The target is a periplasmic protein, or possibly one domain of it. Its binding site is a largely helical surface of hydrophobic and acidic residues, with contributions from loops and a strand.

Target sequence: MKKLLIILALISRLIAEDSSDLDEIKEEDIPKILSIIKDGTKEHLPMMLDDYTTLVDIVSVNNAIEYRNRINSANEHVKTILKADKGTLIKTTFDNNKSYLCSDYETRSLLKKGAVFIYVFYDMNNAELFKFSIQEKDCQ

Starting design, a three-helix minibinder of 68 residues: SKEEIRILAFVLTILLKFAYRYLSEEQVKEFVASTLRKIDEIDDDATRERIKKIFLEILEKVKEEHKQ

Predicted complex (target, then binder):
Amino acid sequence: MKKLLIILALISRLIAEDSSDLDEIKEEDIPKILSIIKDGTKEHLPMMLDDYTTLVDIVSVNNAIEYRNRINSANEHVKTILKADKGTLIKTTFDNNKSYLCSDYETRSLLKKGAVFIYVFYDMNNAELFKFSIQEKDCQ
Amino acid sequence: SKEEIRILAFVLTILLKFAYRYLSEEQVKEFVASTLRKIDEIDDDATRERIKKIFLEILEKVKEEHKQ
């Protein structure tokens, strides 16, 4: 809330002319863009993404943004998947996030400029279950 | 300024798409209302109305894409 408001206020003081093209993102803007995404997202955390997954933290450093998730490992269905089919869970989660980031215009533009999207998943005891990243090379 | 408007529009699009993808309808409405309240706090009338127009255009675009 407070950081987004400050950014909006600063922009309001500096606006002079219409922007030319929303499509042109510069490589040097990536750390700033990711930081603003982090701040805007962090204001709404924790965020339940689905019945079993909660986004609990987000950080950005340089050209990387890291989404930190908690999986409800106390749920019996989730326990079964983690015991018997963890590899499929990882692959499905990777493929779903890759498909979105690669096909969405804005996130694909970030990937093309060198952004790295990192996804970390913890159990209910905050132990890391798995982690992966998505970069432009993954959109092949 | 031009750069900052472009960055703001880009980030707002990403955040709105994230909200529509993961949040409930009620949570999305609150995100939108909160953003509009912040825009309304902008002192300069011309700047406020321009940013508001940009945000509403992005919101309509994201709503339309979400239906599909």
């Amino acid at each position: 809330m407070k950081k987004l408001l400050i950014i909006l206020a600063l922009i309001s003081r500096l606006i002079a002319e219409d922007s030319s093209d929303l499509d042109e993102i510069k490589e040097e803007d990536i750390p700033k863009i990711l930081s603003i995404i982090k701040d805007g997202t962090k204001e709404h955390l924790p965020m339940m993404l689905d019945d079993y997954t909660t986004l609990v933290d987000i950080v950005s450093v340089n050209n990387a943004i890291e989404y930190r998730n908690r999986i409800n490992s106390a749920n019996e269905h989730v326990k079964t998947i983690l015991k018997a089919d963890k590899g499929t869970l990882i692959k499905t989660t990777f493929d779903n996030n890759k498909s979105y980031l690669c096909s969405d215009y804005e996130t694909r533009s970030l990937l093309k400029k060198g952004a790295v999207f990192i996804y970390v998943f913890y159990d209910m005891n905050n132990a890391e279950l798995f982690k992966f990243s998505i970069q432009e090379k993954d959109c092949q | 300024s031009k750069e900052e408007i472009r960055i703001l529009a880009f980030v707002l699009t990403i955040l709105l798409k994230f909200a529509y993808r993961y949040l409930s309808e009620e949570q999305v409405k609150e995100f939108v209302a909160s953003t509009l309240r912040k825009i309304d706090e902008i002192d300069d009338d011309a700047t406020r109305e321009r940013i508001k127009k940009i945000f509403l255009e992005i919101l309509e675009k994201v709503k339309e894409e979400h239906k599909q």

All structures, and all gains, losses and ties in binding, are computed rather than measured. Each step makes one or more mutations in the parent, the best binder up to that point.

The first step is K17L, in helix 1, where Lys17 forms salt bridges with target Asp104 and Glu106. Predicted binding by the variant trails far behind that of the parent, which is retained. The complex cannot be modelled with confidence, so the contacts of Leu17 are unknown. Leucine cannot pair with carboxylates, and the loss suggests that this charge pairing anchors the helix.

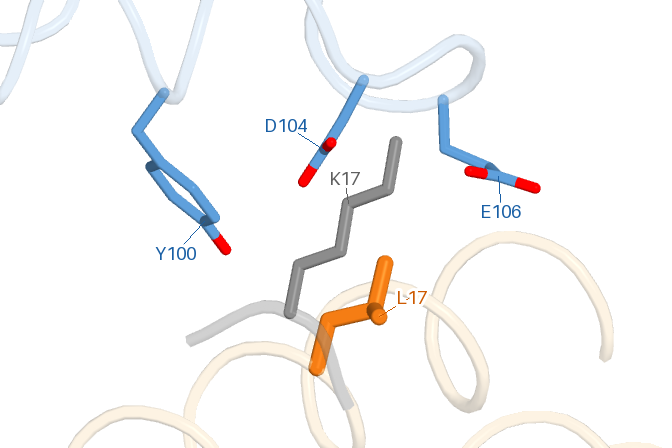
K17L is shown with the old side chain in gray, the new one in orange, and target Tyr100, Asp104 and Glu106 in blue. Dashes in these pictures mark polar contacts in a single prediction; the text counts only contacts that most of the models share.

E3R/E41R reverses two charges. Glu3, in helix 1, pairs with target Lys26 but lies near the like-charged Asp29, while Glu41, in helix 2, has no stable target contact. The change is predicted to enhance affinity, and the variant becomes the parent. The binder shifts, and Arg3 forms salt bridges with target Glu28 and Asp29, which plausibly outweigh its closeness to Lys26. Arg41 stays off the target, although its contribution is not isolated.

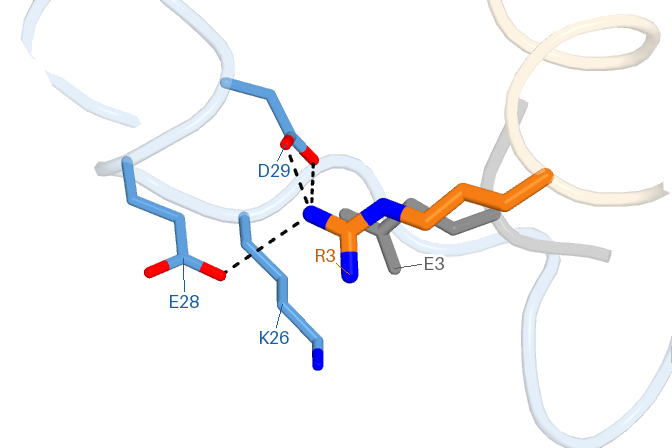
E3R is shown with target Lys26, Glu28 and Asp29.

L15W/K38Y replaces Leu15, which rests against target Ile37 and Gly40, and Lys38 of helix 2, which pairs with target Glu43. Against the parent, it likely loses heavily on predicted binding and is discarded. In the shifted complex, Trp15 retains only target Gly40, and Tyr38 has no lasting partner. The indole may be too bulky to fit against the target helix, and the lost salt bridge may add to the cost.

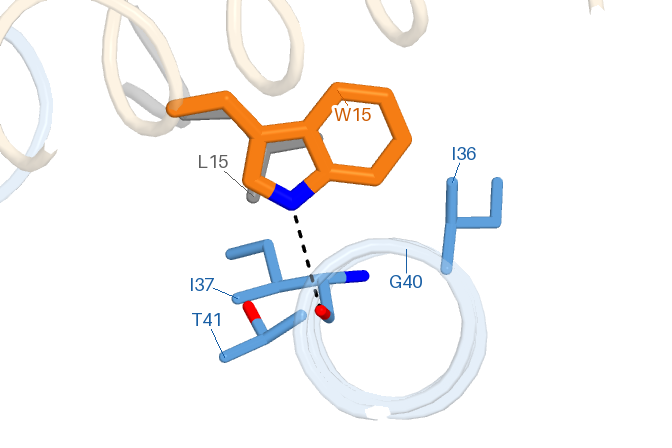
L15W is shown with target Ile36, Ile37, Gly40 and Thr41.

R6K/F10D alters helix 1, where Arg6 contacts target Asp18 and Phe10 lies against target Ile25, Glu106, Ser109 and Leu110. Modelled binding falls below that of the parent, which stays. The binder moves, and Lys6 only grazes target Asp23, Ile25 and Tyr105. Asp10 keeps target Ile25 and Glu106, but a carboxylate on a partly hydrophobic patch, beside another acid, is probably unfavorable.

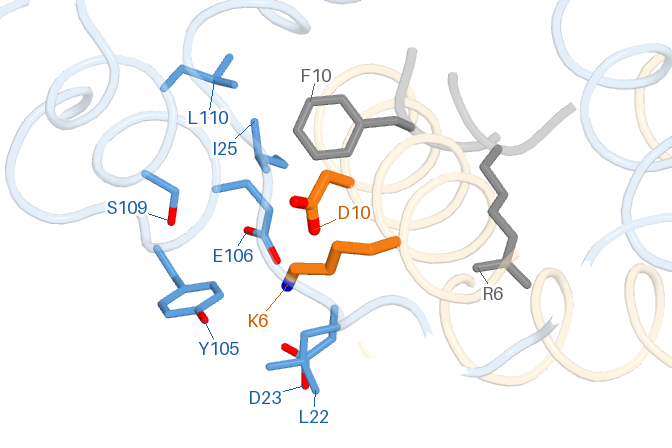
F10D and R6K are shown with target residues including Asp23, Ile25, Glu106 and Leu110.

R6A/F10V/I54L changes the same two residues along with Ile54, which lies off the interface in helix 3. The combination is computed to enhance affinity and is carried forward. Ala6 meets target Ile25, and Val10 meets target Leu22, Ile25 and Leu110. As the binder resettles, its Lys2, Ile14 and Phe18 gain target Glu24, Thr107 and Thr41, respectively. Smaller nonpolar side chains may let helix 1 seat better, but no single mutation can be credited.

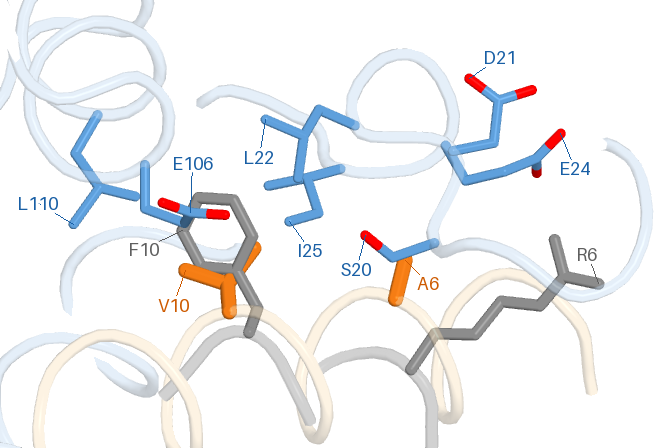
F10V and R6A are shown with target residues including Leu22, Ile25 and Leu110.

F18M replaces a helix 1 ring that contacts target Thr41, Met47 and Leu55. Predicted binding surpasses that of the parent, and the mutation is kept. Met18 retains target Thr41 and Met47 but not Leu55, so the contacts alone do not explain the gain. A flexible side chain may fit here with less strain than a rigid ring.

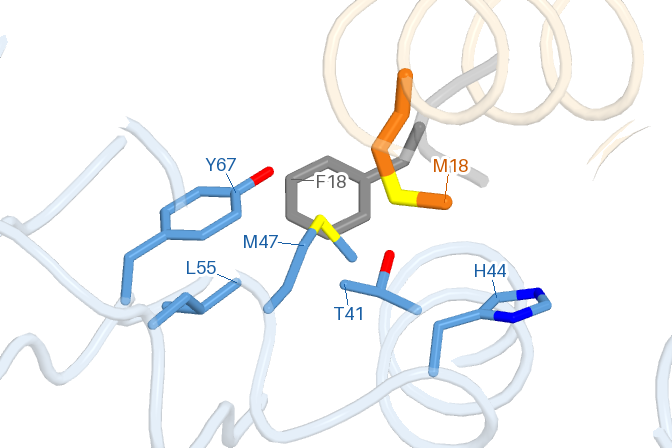
F18M is shown with target Thr41, His44, Met47, Leu55 and Tyr67.

Y22F removes the hydroxyl from Tyr22, which lies at the end of helix 1 against target Met47 and Leu49. The variant likely ties with the parent on computed binding and is not adopted. Phe22 keeps the same partners, although binder Val10 loses target Leu110. The ring appears to be sufficient for packing against this hydrophobic strand.

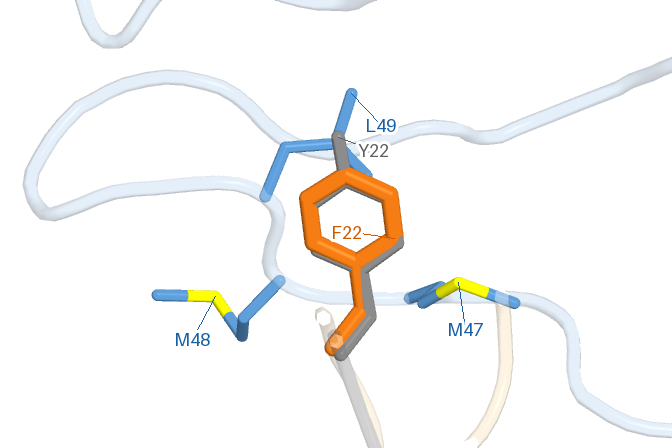
Y22F is shown with target Met47, Met48 and Leu49.

In I7S/V11F/I51V, the original Ile7 contacts target Asp29 and Ile33, Val11 contacts target Ile33 and Ile36, and Ile51 brushes target Leu8 and Ser12. The change is predicted to reduce affinity and is dropped. Ser7 keeps only target Ile33, Phe11 meets the target's Ile7, Ile36 and Ile37 but loses Ile33, and Val51 disengages. The original aliphatic pair in helix 1 probably fits this isoleucine-rich surface better, though the effects cannot be separated.

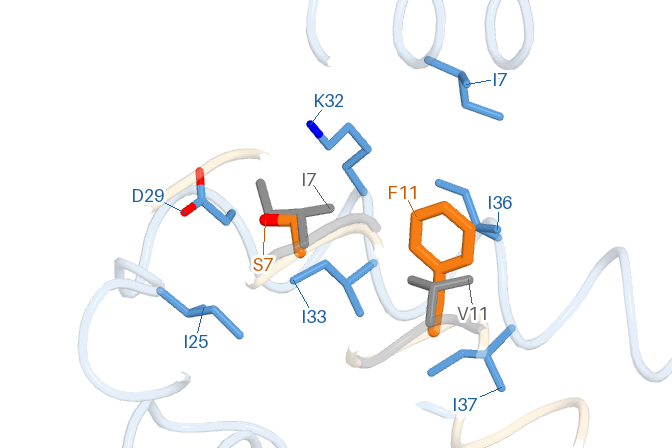
V11F and I7S are shown with target residues including Asp29, Ile33, Ile36 and Ile37.

I5T/I42P changes Ile5, which touches target Ser20, and Ile42, a loop residue with no regular target partner. Binding is expected to trail that of the parent, which is retained. Neither new residue engages the target. Lost packing at position 5 or a loop constrained by proline could be responsible.

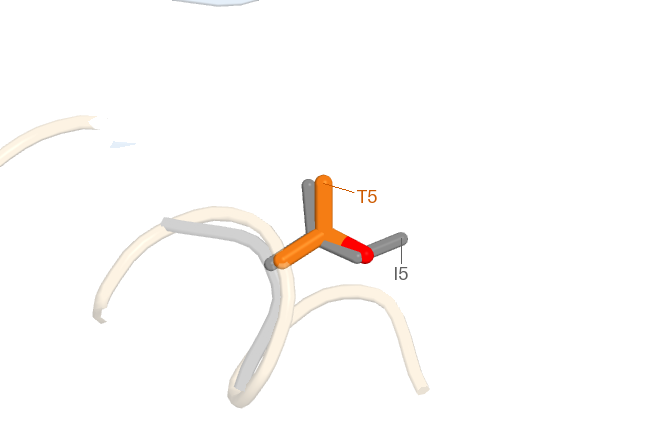
I5T is shown with the old binder overlaid on the new pose and no target residue near enough to draw.

L8F enlarges a helix 1 residue that contacts the target's own Leu8. Against the parent, it likely ties on modelled binding and is set aside. The binder shifts, Phe8 makes no persistent contact, and binder Val11 gains target Ile37. The original contact seems either minor or readily offset.

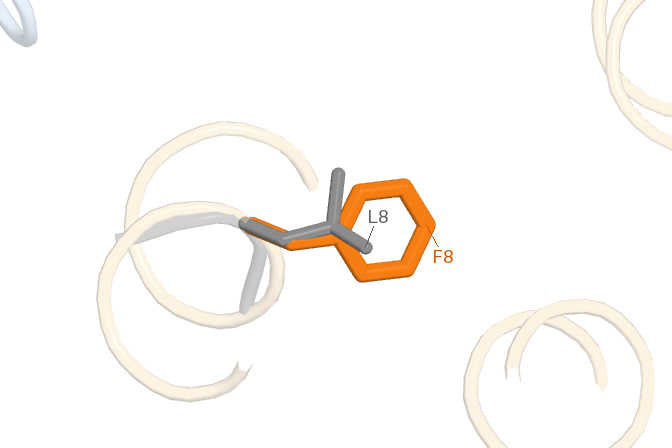
L8F is shown with the old binder overlaid on the new pose and no target residue within drawing range.

T47W alters helix 3, where Thr47 touches target Ser12 and hydrogen-bonds to its backbone. The mutation is predicted to be affinity-neutral, so the parent stands. Trp47 gives up the hydrogen bond and spreads over target Ile11, Ser12 and Ile15. These effects may cancel, or this N-terminal stretch of the target may contribute little.

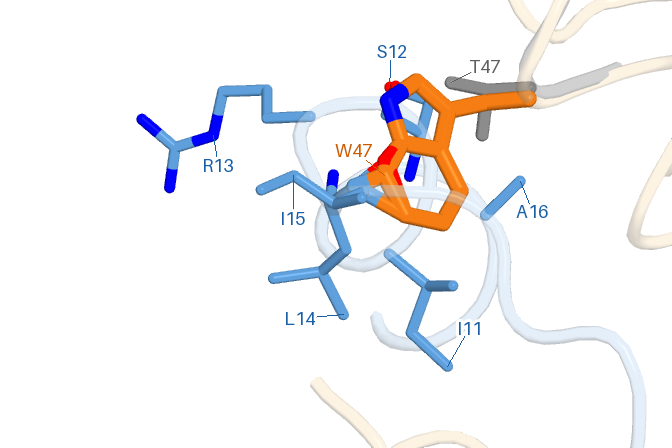
T47W is shown with target Ile11 through Ala16.

R3F/R21N/I39V replaces Arg3, which touches target Lys26 and pairs with Glu28 and Asp29; Arg21, which lies against target Tyr100; and Ile39, off the interface in helix 2. Computed binding falls far short of the parent's, and the variant is discarded. Phe3 contacts target Glu24 and Lys26 without salt bridges, Asn21 and Val39 make no stable contact, and binder Val10 and Val11 lose target Ile33. Weakening the hold at both ends of helix 1 plausibly accounts for the drop.

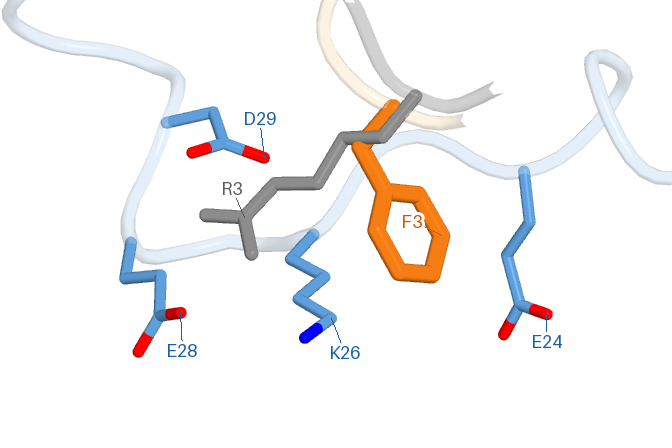
R3F is shown with target Glu24, Lys26, Glu28 and Asp29.

In E4F/R50Q/I51L, the original Glu4 contacts target Ile11, while in helix 3 Arg50 contacts target Ile15 and Ile51 grazes target Leu8 and Ser12. The variant likely ties on predicted binding, leaving the parent in place. The binder shifts and none of the new residues holds a contact, again suggesting that the target's N-terminal stretch matters little.

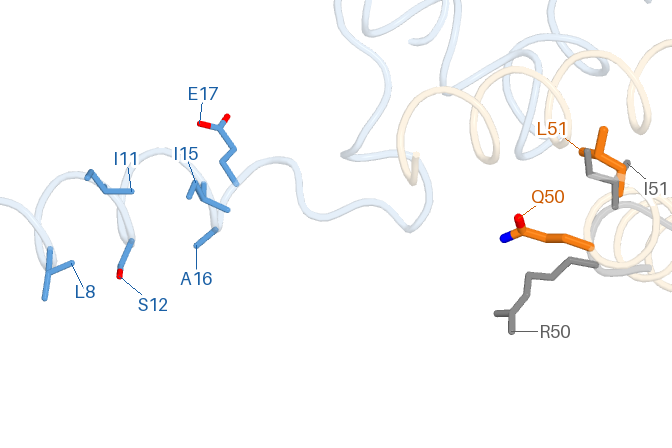
R50Q and I51L are shown with target residues including Leu8, Ile11, Ser12 and Ile15.

R21M/T47Y changes the arginine beside target Tyr100 and the threonine bonded to the target Ser12 backbone. The pair is modelled as affinity-neutral and is not kept. In the shifted complex, Met21 still rests on target Tyr100, while Tyr47 is disengaged. Position 21 may therefore depend more on side-chain length than on charge, consistent with the shorter asparagine losing this contact.

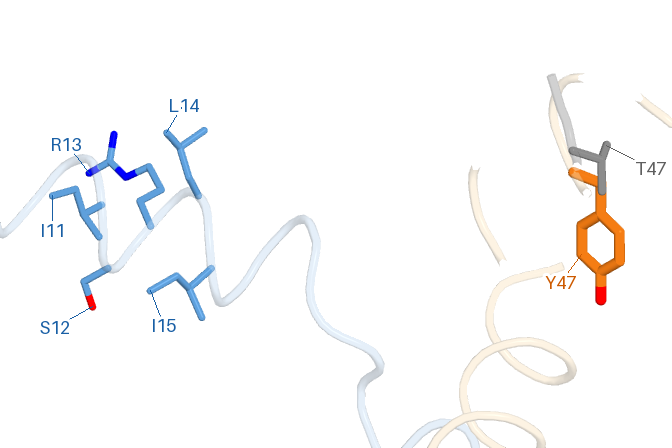
T47Y is shown with target Ile11 through Ile15.

I5N/F31H replaces Ile5, next to target Ser20, and Phe31 of helix 2, which only brushes target Met1 and His44. Predicted binding exceeds that of the parent, and the variant takes its place. Asn5 has no stable contact, but His31 packs against target His44 and hydrogen-bonds to it. As the binder shifts, its Met18 also reaches His44, and its Lys38 re-forms the salt bridge with target Glu43. The new polar contacts are a plausible cause, although neither mutation is tested alone.

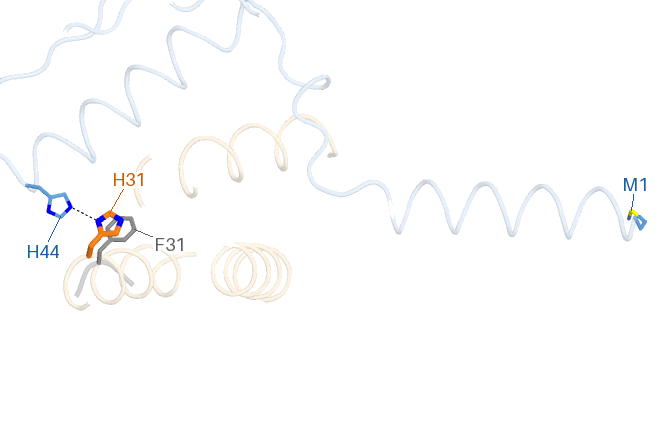
F31H is shown with target Met1 and His44.

M18S/S34Y alters Met18, which sits among target Thr41, His44 and Met47, and Ser34 of helix 2, which skims target Glu43. The change is expected to reduce affinity and is dropped. The binder moves, Ser18 scarcely reaches target Met47, Tyr34 meets target Met1 and Leu5, and binder Lys38 loses its salt bridge. Serine is probably too short and polar to replace methionine, and the tyrosine may also displace helix 2.

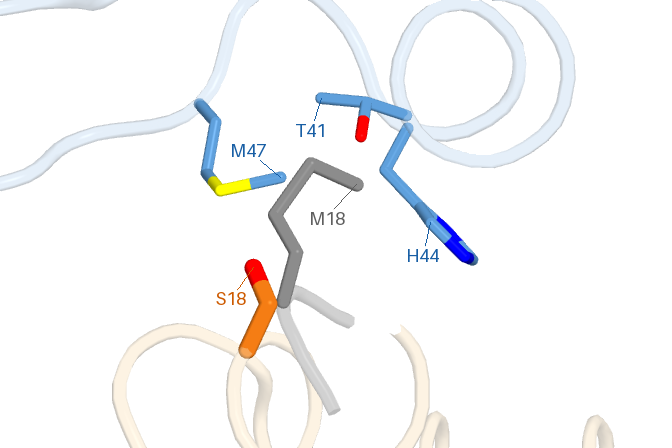
M18S is shown with target Thr41, His44 and Met47.

A6Y places a large ring where Ala6 meets target Leu22 and Ile25. Against the parent, it likely loses on computed binding and is not adopted. Tyr6 contacts target Asp23, Glu24 and Ile25 and hydrogen-bonds to Tyr105. However, the binder shifts, its Arg3 loses the salt bridge with target Glu28, and its Val10 loses target Leu22. Bulk here appears to cost neighboring residues more than it adds.

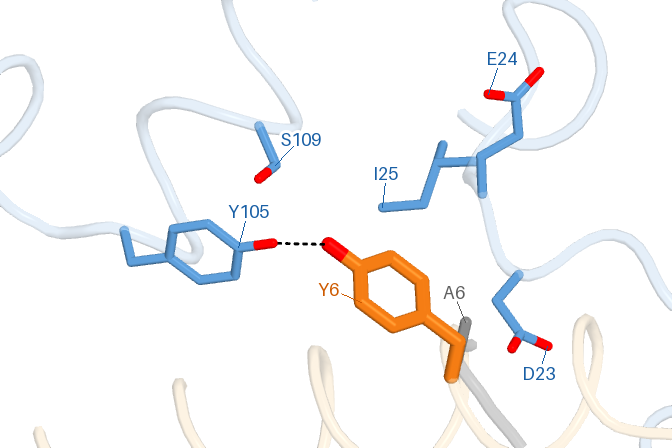
A6Y is shown with target Asp23, Glu24, Ile25, Tyr105 and Ser109, with the old binder overlaid on the new pose.

The best design overall arises at the I5N/F31H step and carries E3R/I5N/R6A/F10V/F18M/F31H/E41R/I54L. It is predicted to bind far better than the starting design, and its interface is modelled with confidence.

Final sequence: SKRENAILAVVLTILLKMAYRYLSEEQVKEHVASTLRKIDRIDDDATRERIKKLFLEILEKVKEEHKQ

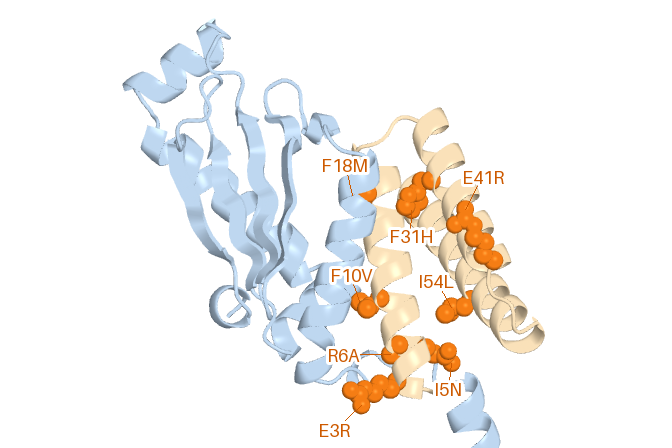
The final complex is shown with the target in pale blue, the binder in pale orange, and side chains that differ from the start as orange spheres.

The predictions favor an interface carried by helix 1, with a nonpolar face of moderate bulk. Small residues at binder positions 6 and 10 suit target Leu22 and Ile25, and aliphatic residues at 7, 11, 14 and 15 cover target Ile33, Ile36 and Ile37. Methionine at 18 and either tyrosine or phenylalanine at 22 fit around target Met47.

Around this face, the predictions favor positive charges opposite the target's acids: binder Arg3 at Glu28 and Asp29, binder Lys17 at Asp104 and Glu106, and binder Lys38 at Glu43. Of these, only Lys17 is tested alone. A long side chain at 21 reaches target Tyr100, and histidine at 31 offers target His44 a hydrogen bond.

The mutations to avoid are loss of the charge at 17 and a large ring at 6. Combined mutations also argue, less directly, against losing Arg3, large rings at 11 or 15, an acid at 10, and serine at 7 or 18. Remodelling contacts with the target's N-terminal stretch through positions 4, 8, 47, 50 and 51 brings no predicted gain.